Student: A lysine in a loop of this target sits where both chains of an antibody Fv, VH and VL, can reach it. What does the surface around it want from a binder? The target is a helix-turn-helix protein from Rhodospirillales, possibly just one domain of it.

Target sequence: MGGIMTHKDFRQWRKSLKLSQKDAAEALGLKRRVVQYYEKGERDGEKIEIPKTVRLACYALAQGISDYFGTDRPPQLAPLPTSDADKPKEKSKEVND

Starting antibody: VH: QVQLVQSGAEVKKPGASVKVSCKASGYGSNWLFMHWVRQAPGQGLEWMGRIERILPKAKYAPRLQDRVTMTRDTSTSTVYMELSSLRSEDTAVYYCARQAPGYGPGAGGMDYWGQGTTVTVSS VL: DVVMTQSPLSLPVTLGQPASISCKSSQSLLDEFGNTHLNWFQQRPGQSPRRLIYKVSNRSSGVPDRFSGSGSGTDFTLKISRVEAEDVGVYYCMQDLYDVDTFGQGTRLEIK

The predicted pose of the binder on its target:
Amino acid sequence: MGGIMTHKDFRQWRKSLKLSQKDAAEALGLKRRVVQYYEKGERDGEKIEIPKTVRLACYALAQGISDYFGTDRPPQLAPLPTSDADKPKEKSKEVND
Amino acid sequence: QVQLVQSGAEVKKPGASVKVSCKASGYGSNWLFMHWVRQAPGQGLEWMGRIERILPKAKYAPRLQDRVTMTRDTSTSTVYMELSSLRSEDTAVYYCARQAPGYGPGAGGMDYWGQGTTVTVSS
Amino acid sequence: DVVMTQSPLSLPVTLGQPASISCKSSQSLLDEFGNTHLNWFQQRPGQSPRRLIYKVSNRSSGVPDRFSGSGSGTDFTLKISRVEAEDVGVYYCMQDLYDVDTFGQGTRLEIK
Repeated sequence: MGGIMTHKDFRQWRKSLKLSQKDAAEALGLKRRVVQYYEKGERDGEKIEIPKTVRLACYALAQGISDYFGTDRPPQLAPLPTSDADKPKEKSKEVND
Repeated sequence: QVQLVQSGAEVKKPGASVKVSCKASGYGSNWLFMHWVRQAPGQGLEWMGRIERILPKAKYAPRLQDRVTMTRDTSTSTVYMELSSLRSEDTAVYYCARQAPGYGPGAGGMDYWGQGTTVTVSS
Repeated sequence: DVVMTQSPLSLPVTLGQPASISCKSSQSLLDEFGNTHLNWFQQRPGQSPRRLIYKVSNRSSGVPDRFSGSGSGTDFTLKISRVEAEDVGVYYCMQDLYDVDTFGQGTRLEIK
């Protein structure tokens, strides 16, 4: 039984995946401000813990699993999010993030 | 056991575009980022960019960002690199290389590479 | 962009002798968590590159223990304790700490 994911651990998780706080929020299905609270370790002066559901989601994302698609999807599958993969990335050839 | 298989060689004229594919299967299908790296004849390796699996986002090398687009097809486990406005200096072998997921000792960049795709740009 | 500078660029070595390749980065590769993001790749003639070493000193699976990496900050070294014929090829260092990944120029190892 390891220790509970700390706020430093959460920041390290995000940085290791090269995600901005906005991107991490999108990947976790959270508001950006919630991600900021988890990294800070408090909300409105009260200490907070990162919920178990979020800690498990962080682990899944670090393993390359972005979502659950049901039991008919093989474990070796690439659980890919719905994406704009078939669309142009930018209209004006501007730099992607 | 074939894990990252790239499309075949291409011959193009200056000003054209090329789109190289990289199909991930088996062990190679477990990736967090897919990188593209090219190597001109007799030269070293040049990083072109990467595409993320988790979000539909890419990061490109600044020298190429105006001409390169990387995309992925979720249904076929395939990543694409398209380079437009080709010049003779774009003649190179183009590689895809995965970044494995996880925090563990084997995690990190470019632990498995495709076989390479030769692109020749000549008038 | 972080500039990665290798030396020597050409390295003739007698079979069975040690080899040493230097890599210097223009910026520290140490992150705020204590990890150093320096990797080594080998490209044998006619083949795709292969990762040898990640995070300075960790051998990738299947890499012989005659290969070792060391260094910190901006100065790094790849060593081969006893060069074998199969070690012929070009060796690249690479950093992946920053947004743009960069490679060294490469060091061509030859048997003389």

Tutor: Every structure and binding effect here is predicted by computation, not measured. Numbering sequentially along each chain, that lysine is Lys18. VH Phe33 and Arg50 lie against it, and VL Asp96 reaches it with a backbone hydrogen bond. We compare each mutant with the parent sequence, meaning the best design up to that point.

Student: What happens with arginine in place of VL Glu32, in CDR-L1?

Tutor: The mutant is predicted to bind far worse. Glu32 rests against the target's Arg11 and forms a salt bridge with it. Reversing the charge probably turns attraction into repulsion, although the mutant has no reliable pose to inspect.

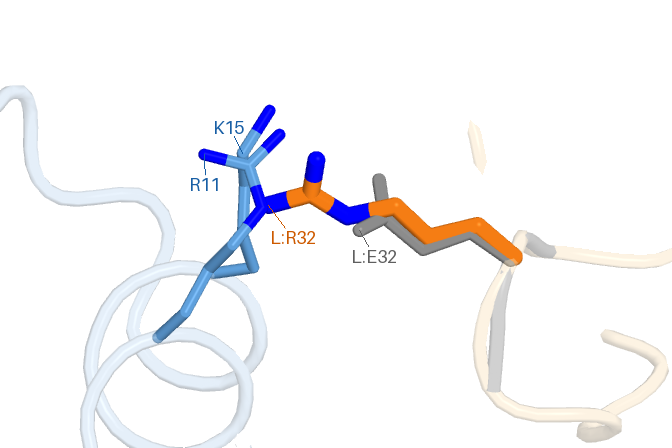
Arginine (orange) in place of VL Glu32 (gray), overlaid on the parent's pose, with target Arg11 and Lys15 (blue). Each close-up shows one of several predicted models, with close polar atoms joined by dashes; the text counts only contacts that most of the models share.

Student: And proline in place of VH Ile54 with asparagine in place of VH Lys57, both in CDR-H2?

Tutor: Predicted binding is about the same, so the parent sequence stays. Position 54 trades the target's Leu61 for Leu17, and position 57 loses its salt bridge to Asp23. The antibody shifts, and the VL Tyr98 backbone gains a hydrogen bond to target Lys18, so gains may offset losses.

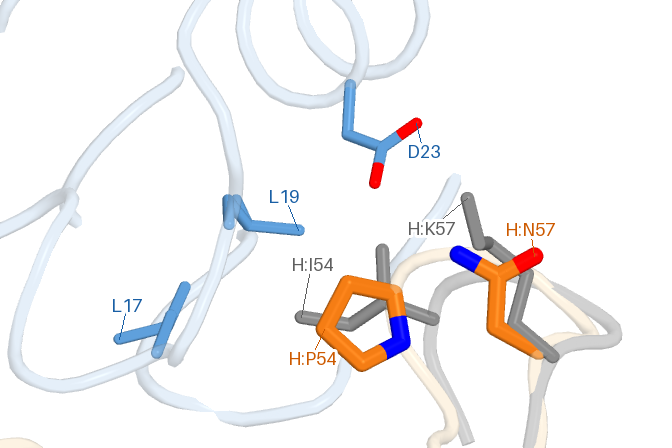
Proline in place of VH Ile54 and asparagine in place of VH Lys57 near target Leu17, Leu19 and Asp23, with the parent overlaid on the new pose.

Student: What about tyrosine in place of VH Phe33, in CDR-H1, with aspartate in place of VH Ala58, in CDR-H2?

Tutor: That pair is predicted to bind much worse, and no trustworthy pose emerges. Phe33 lies against the target's Leu17 and Lys18, while Ala58 makes no consistent contact. An added hydroxyl may fit poorly there, but the new charge could also disturb CDR-H2, so neither substitution can take the blame alone.

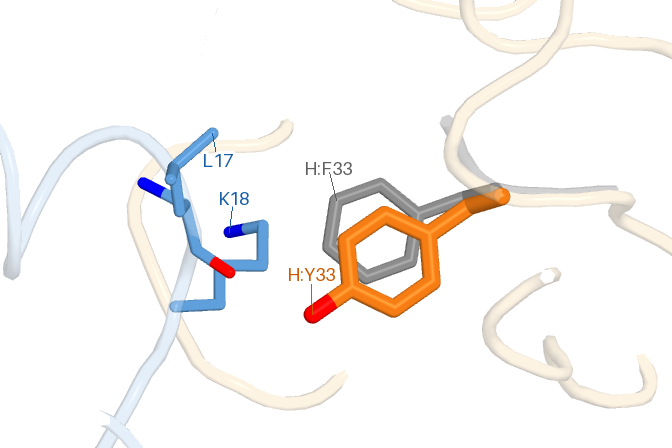
Tyrosine in place of VH Phe33, overlaid on the parent's pose, with target Leu17 and Lys18.

Student: How does leucine in place of VH Gly102, in CDR-H3, fare?

Tutor: It is predicted to bind better and becomes the parent sequence. Glycine offers only a hydrogen bond between its backbone and that of target Ala62. Leucine keeps that bond and nestles against Ser16, Leu17 and Ala62, plausibly covering nonpolar surface that glycine leaves open. As the pose adjusts, VH Tyr103 meets target Tyr59, and the VL Tyr98 backbone bonds to Lys18.

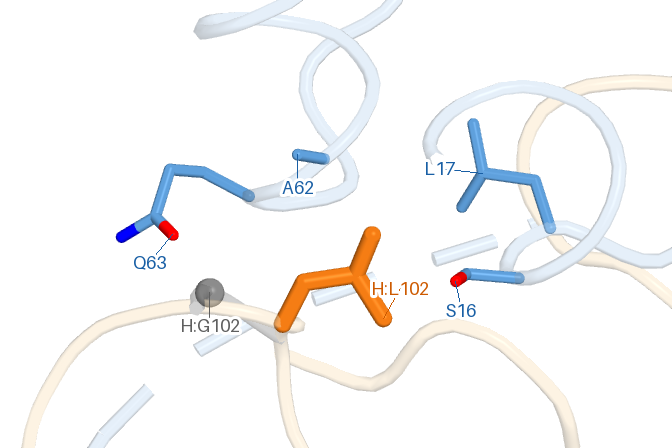
Leucine in place of VH Gly102, with target Ser16, Leu17, Ala62 and Gln63.

Student: And tyrosine in place of that VH Leu102?

Tutor: This mutant is predicted to bind worse, so leucine stays. Tyrosine keeps the backbone bond and touches target Ser16, but its side chain misses Leu17 and Ala62. New contacts elsewhere, including a salt bridge from VL Glu32 to target Lys15, apparently do not compensate. The spot seems to suit a medium aliphatic group more than a large ring.

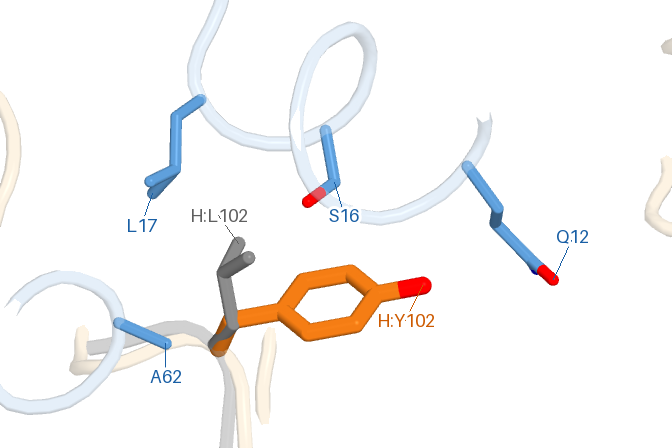
Tyrosine in place of VH Leu102, with target Gln12, Ser16, Leu17 and Ala62.

Student: What of serine in place of VH Arg53, in CDR-H2, with histidine in place of VH Tyr103, in CDR-H3?

Tutor: The antibody is predicted to bind better, and both substitutions enter the parent sequence. Arginine touches target Leu77 and hydrogen-bonds to the Ala78 backbone, whereas serine only grazes Gly64. Histidine stays against Tyr59 but gives up Ala62 and a backbone bond to Gln63. These are mostly losses, so the contacts do not explain the gain.

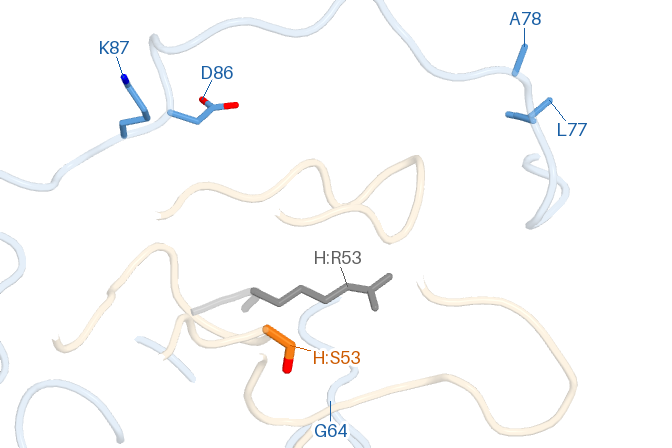
Serine in place of VH Arg53, with target Gly64, Leu77, Ala78, Asp86 and Lys87.

Student: What does isoleucine in place of VH Glu52, in CDR-H2, do?

Tutor: It gives a mutant that is predicted to bind better, and it is carried forward. Glutamate hardly reaches the target's Lys18 and Leu19, while isoleucine settles against Leu17 and Leu19. A branched hydrocarbon likely suits those leucines better than a carboxylate that prefers water. Neighboring contacts rearrange too: VH Pro56 meets target Pro81, and VH Lys57 lies less closely against Asp23.

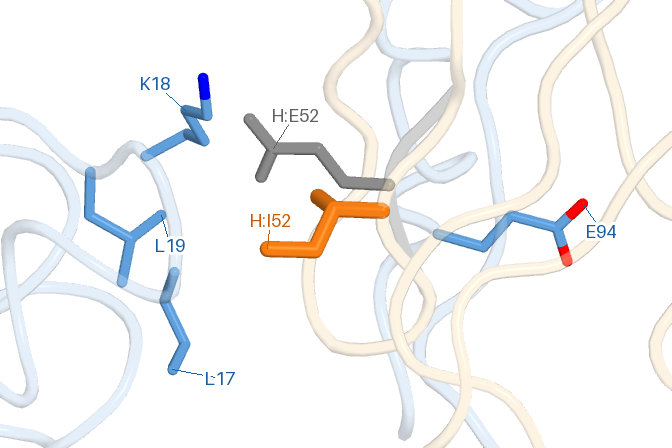
Isoleucine in place of VH Glu52, with target Leu17, Lys18, Leu19 and Glu94.

Student: In the same loop, what about histidine in place of VH Ile54 and asparagine in place of VH Leu55?

Tutor: Predicted binding is far worse. Ile54 touches target Leu61 and Gly64, and histidine still finds Leu19, Leu61 and Ser66. Leu55, however, lies along Asp23, Glu26 and Ala27, where asparagine makes no lasting contact. VH Ile52 also slips off target Leu17. Making this nonpolar stretch polar is the likely cost, though the two substitutions cannot be separated.

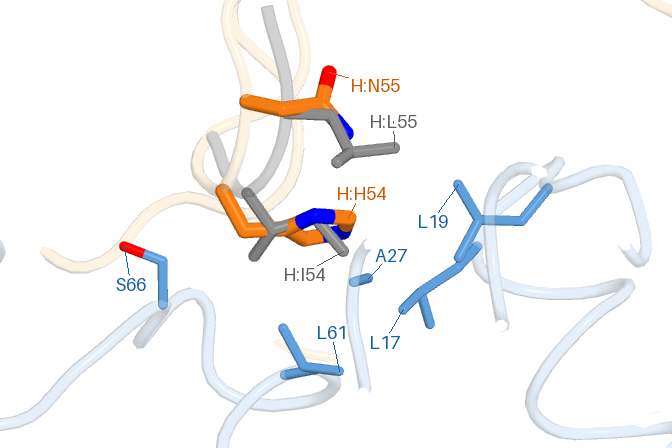
Histidine in place of VH Ile54 and asparagine in place of VH Leu55 near target Leu17, Leu19, Ala27, Leu61 and Ser66, with the parent overlaid on the new pose.

Student: And aspartate in place of VL Tyr98, in CDR-L3?

Tutor: It is predicted to bind about as well, and tyrosine stays. Both residues hydrogen-bond to target Lys18 through the backbone, which may be why a negative side chain brings no evident benefit.

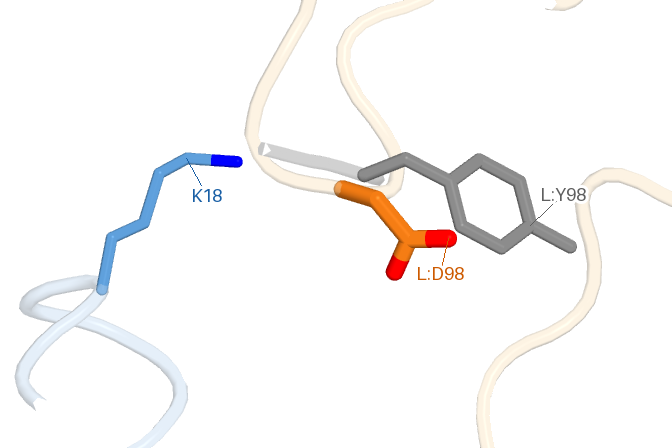
Aspartate in place of VL Tyr98, with target Lys18.

Student: How about alanine in place of VH Pro56, in CDR-H2?

Tutor: The prediction hardly moves, so the parent sequence stands. Proline touches target Pro81, and alanine touches Leu80 as well. Either small nonpolar residue seems adequate.

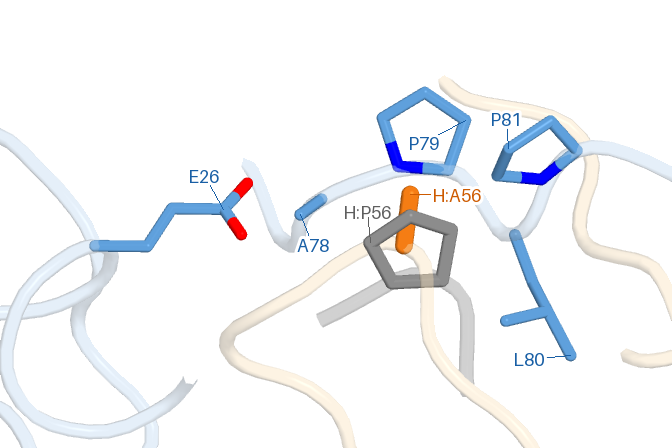
Alanine in place of VH Pro56, with target Glu26, Ala78, Pro79, Leu80 and Pro81.

Student: What happens with phenylalanine in place of VL Tyr98?

Tutor: Predicted binding is essentially unchanged, and the substitution is not kept. The backbone bond to target Lys18 persists, although VL Phe33 loses touch with target Lys8. The tyrosine hydroxyl appears dispensable.

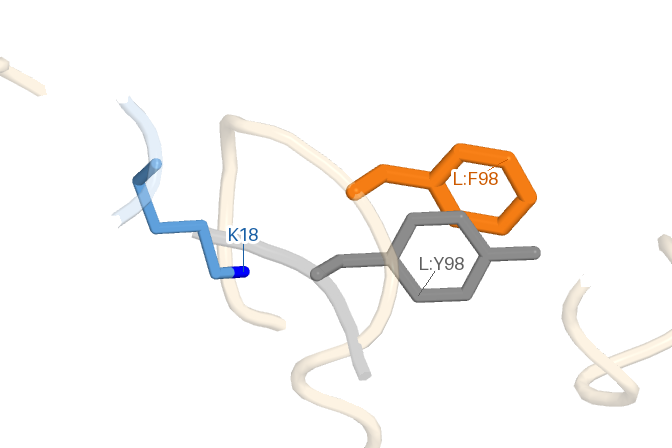
Phenylalanine in place of VL Tyr98, with target Lys18.

Student: And methionine in place of VH Ile51, in CDR-H2, with glutamate in place of VH His103?

Tutor: This mutant is predicted to bind much like the parent sequence, which stays. Neither residue at 51 engages the target consistently. In the current parent, His103 leans on target Tyr59 and makes a backbone bond to Gln63, while glutamate merely brushes Gln63. The contacts leave it unclear why that loss costs so little.

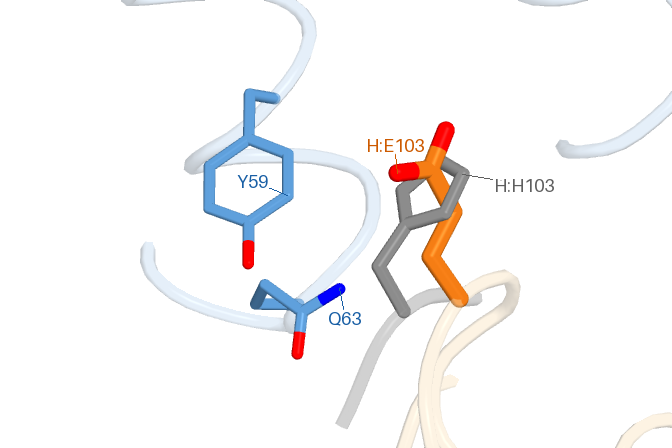
Glutamate in place of VH His103 near target Tyr59 and Gln63, with the parent overlaid on the new pose.

Student: What about glutamate in place of VL Asp96, in CDR-L3?

Tutor: No real change in binding is predicted, so aspartate remains. The longer side chain keeps the charge, and the bond to target Lys18 comes from the backbone either way.

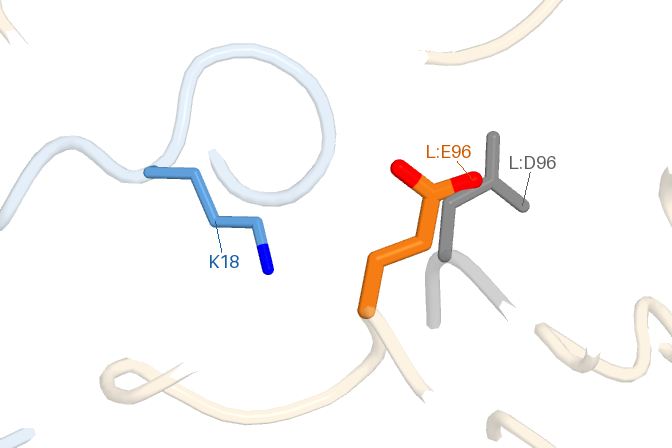
Glutamate in place of VL Asp96, with target Lys18.

Student: How do phenylalanine in place of VH Ser53 and tryptophan in place of VH His103 fare?

Tutor: With both, the antibody is predicted to bind worse. Ser53 rests on target Leu77 in this parent, whereas phenylalanine meets Gly64. Tryptophan covers Tyr59 and Ala62 but lacks the backbone bond to Gln63. The pose shifts, drawing VH Pro56 off target Pro81 and loosening the packing of VL Glu32 against Arg11. Extra bulk at either position may unsettle the wider interface.

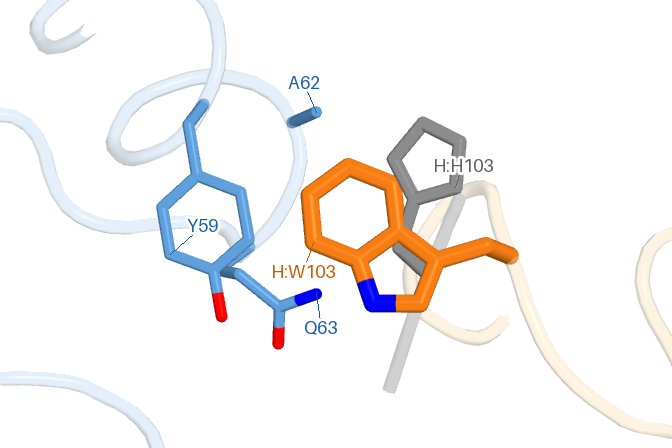
Tryptophan in place of VH His103 near target Tyr59, Ala62 and Gln63, with the parent overlaid on the new pose.

Student: And tyrosine in place of VH His103 with asparagine in place of VH Gly104, both in CDR-H3?

Tutor: Predicted binding stays level, and neither is adopted. Tyrosine keeps target Tyr59 and adds Ala62, but loses the backbone bond to Gln63. Asparagine just skims Gln63, where glycine has no stable contact. This hints that serine at 53 matters more than histidine in their earlier joint gain, though no mutant isolates it.

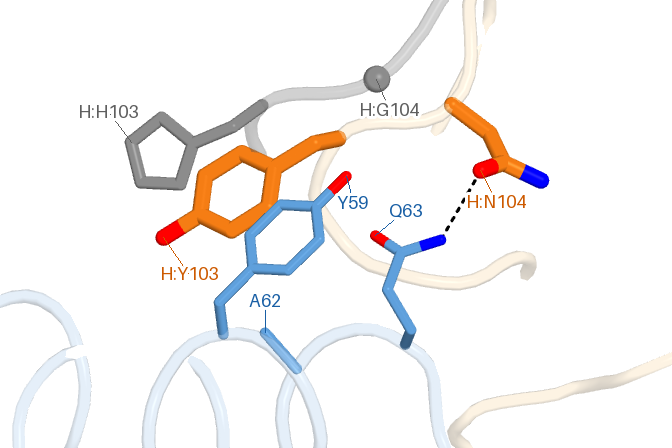
Tyrosine in place of VH His103 and asparagine in place of VH Gly104, with target Tyr59, Ala62 and Gln63.

Student: What about phenylalanine in place of VH Leu55, again with asparagine in place of VH Gly104?

Tutor: It is predicted to bind about equally well, leaving the parent sequence as it is. Phenylalanine lies along target Asp23, Glu26 and Ala27 just as leucine does, and asparagine again scarcely reaches Gln63. Position 55 seems to accept either hydrophobic shape.

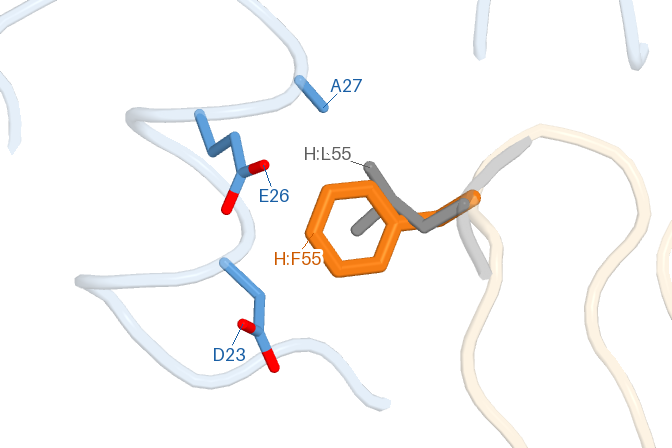
Phenylalanine in place of VH Leu55 near target Asp23, Glu26 and Ala27, with the parent overlaid on the new pose.

Student: Which design ranks highest overall?

Tutor: The one with four VH substitutions: isoleucine in place of Glu52, serine in place of Arg53, leucine in place of Gly102 and histidine in place of Tyr103. It is predicted to bind far better than the start, with moderate confidence in the modelled interface.

Its sequence: VH: QVQLVQSGAEVKKPGASVKVSCKASGYGSNWLFMHWVRQAPGQGLEWMGRIISILPKAKYAPRLQDRVTMTRDTSTSTVYMELSSLRSEDTAVYYCARQAPLHGPGAGGMDYWGQGTTVTVSS VL: DVVMTQSPLSLPVTLGQPASISCKSSQSLLDEFGNTHLNWFQQRPGQSPRRLIYKVSNRSSGVPDRFSGSGSGTDFTLKISRVEAEDVGVYYCMQDLYDVDTFGQGTRLEIK

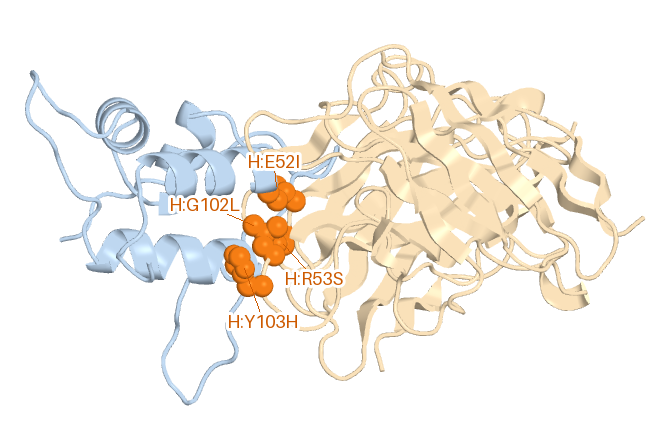
The whole final complex, with the target pale blue, the antibody pale orange and side chains that differ from the start as orange spheres.

Student: So what does this target want from a binder?

Tutor: The predictions most clearly favor aliphatic side chains around its Leu17: isoleucine at VH 52, also reaching Leu19, and leucine at VH 102, also reaching Ala62. They favor keeping glutamate at VL 32, opposite target Arg11. Paired substitutions suggest, less firmly, phenylalanine at VH 33, a small residue at VH 53, and nonpolar ones at VH 54 and 55. CDR-L3 holds target Lys18 through its backbone and tolerates the side chains tried at VL 96 and 98.

They disfavor arginine at VL 32 and either glycine or tyrosine at VH 102. In VH, they also argue against combining tyrosine at 33 with aspartate at 58, polar residues at both 54 and 55, and bulky rings at both 53 and 103.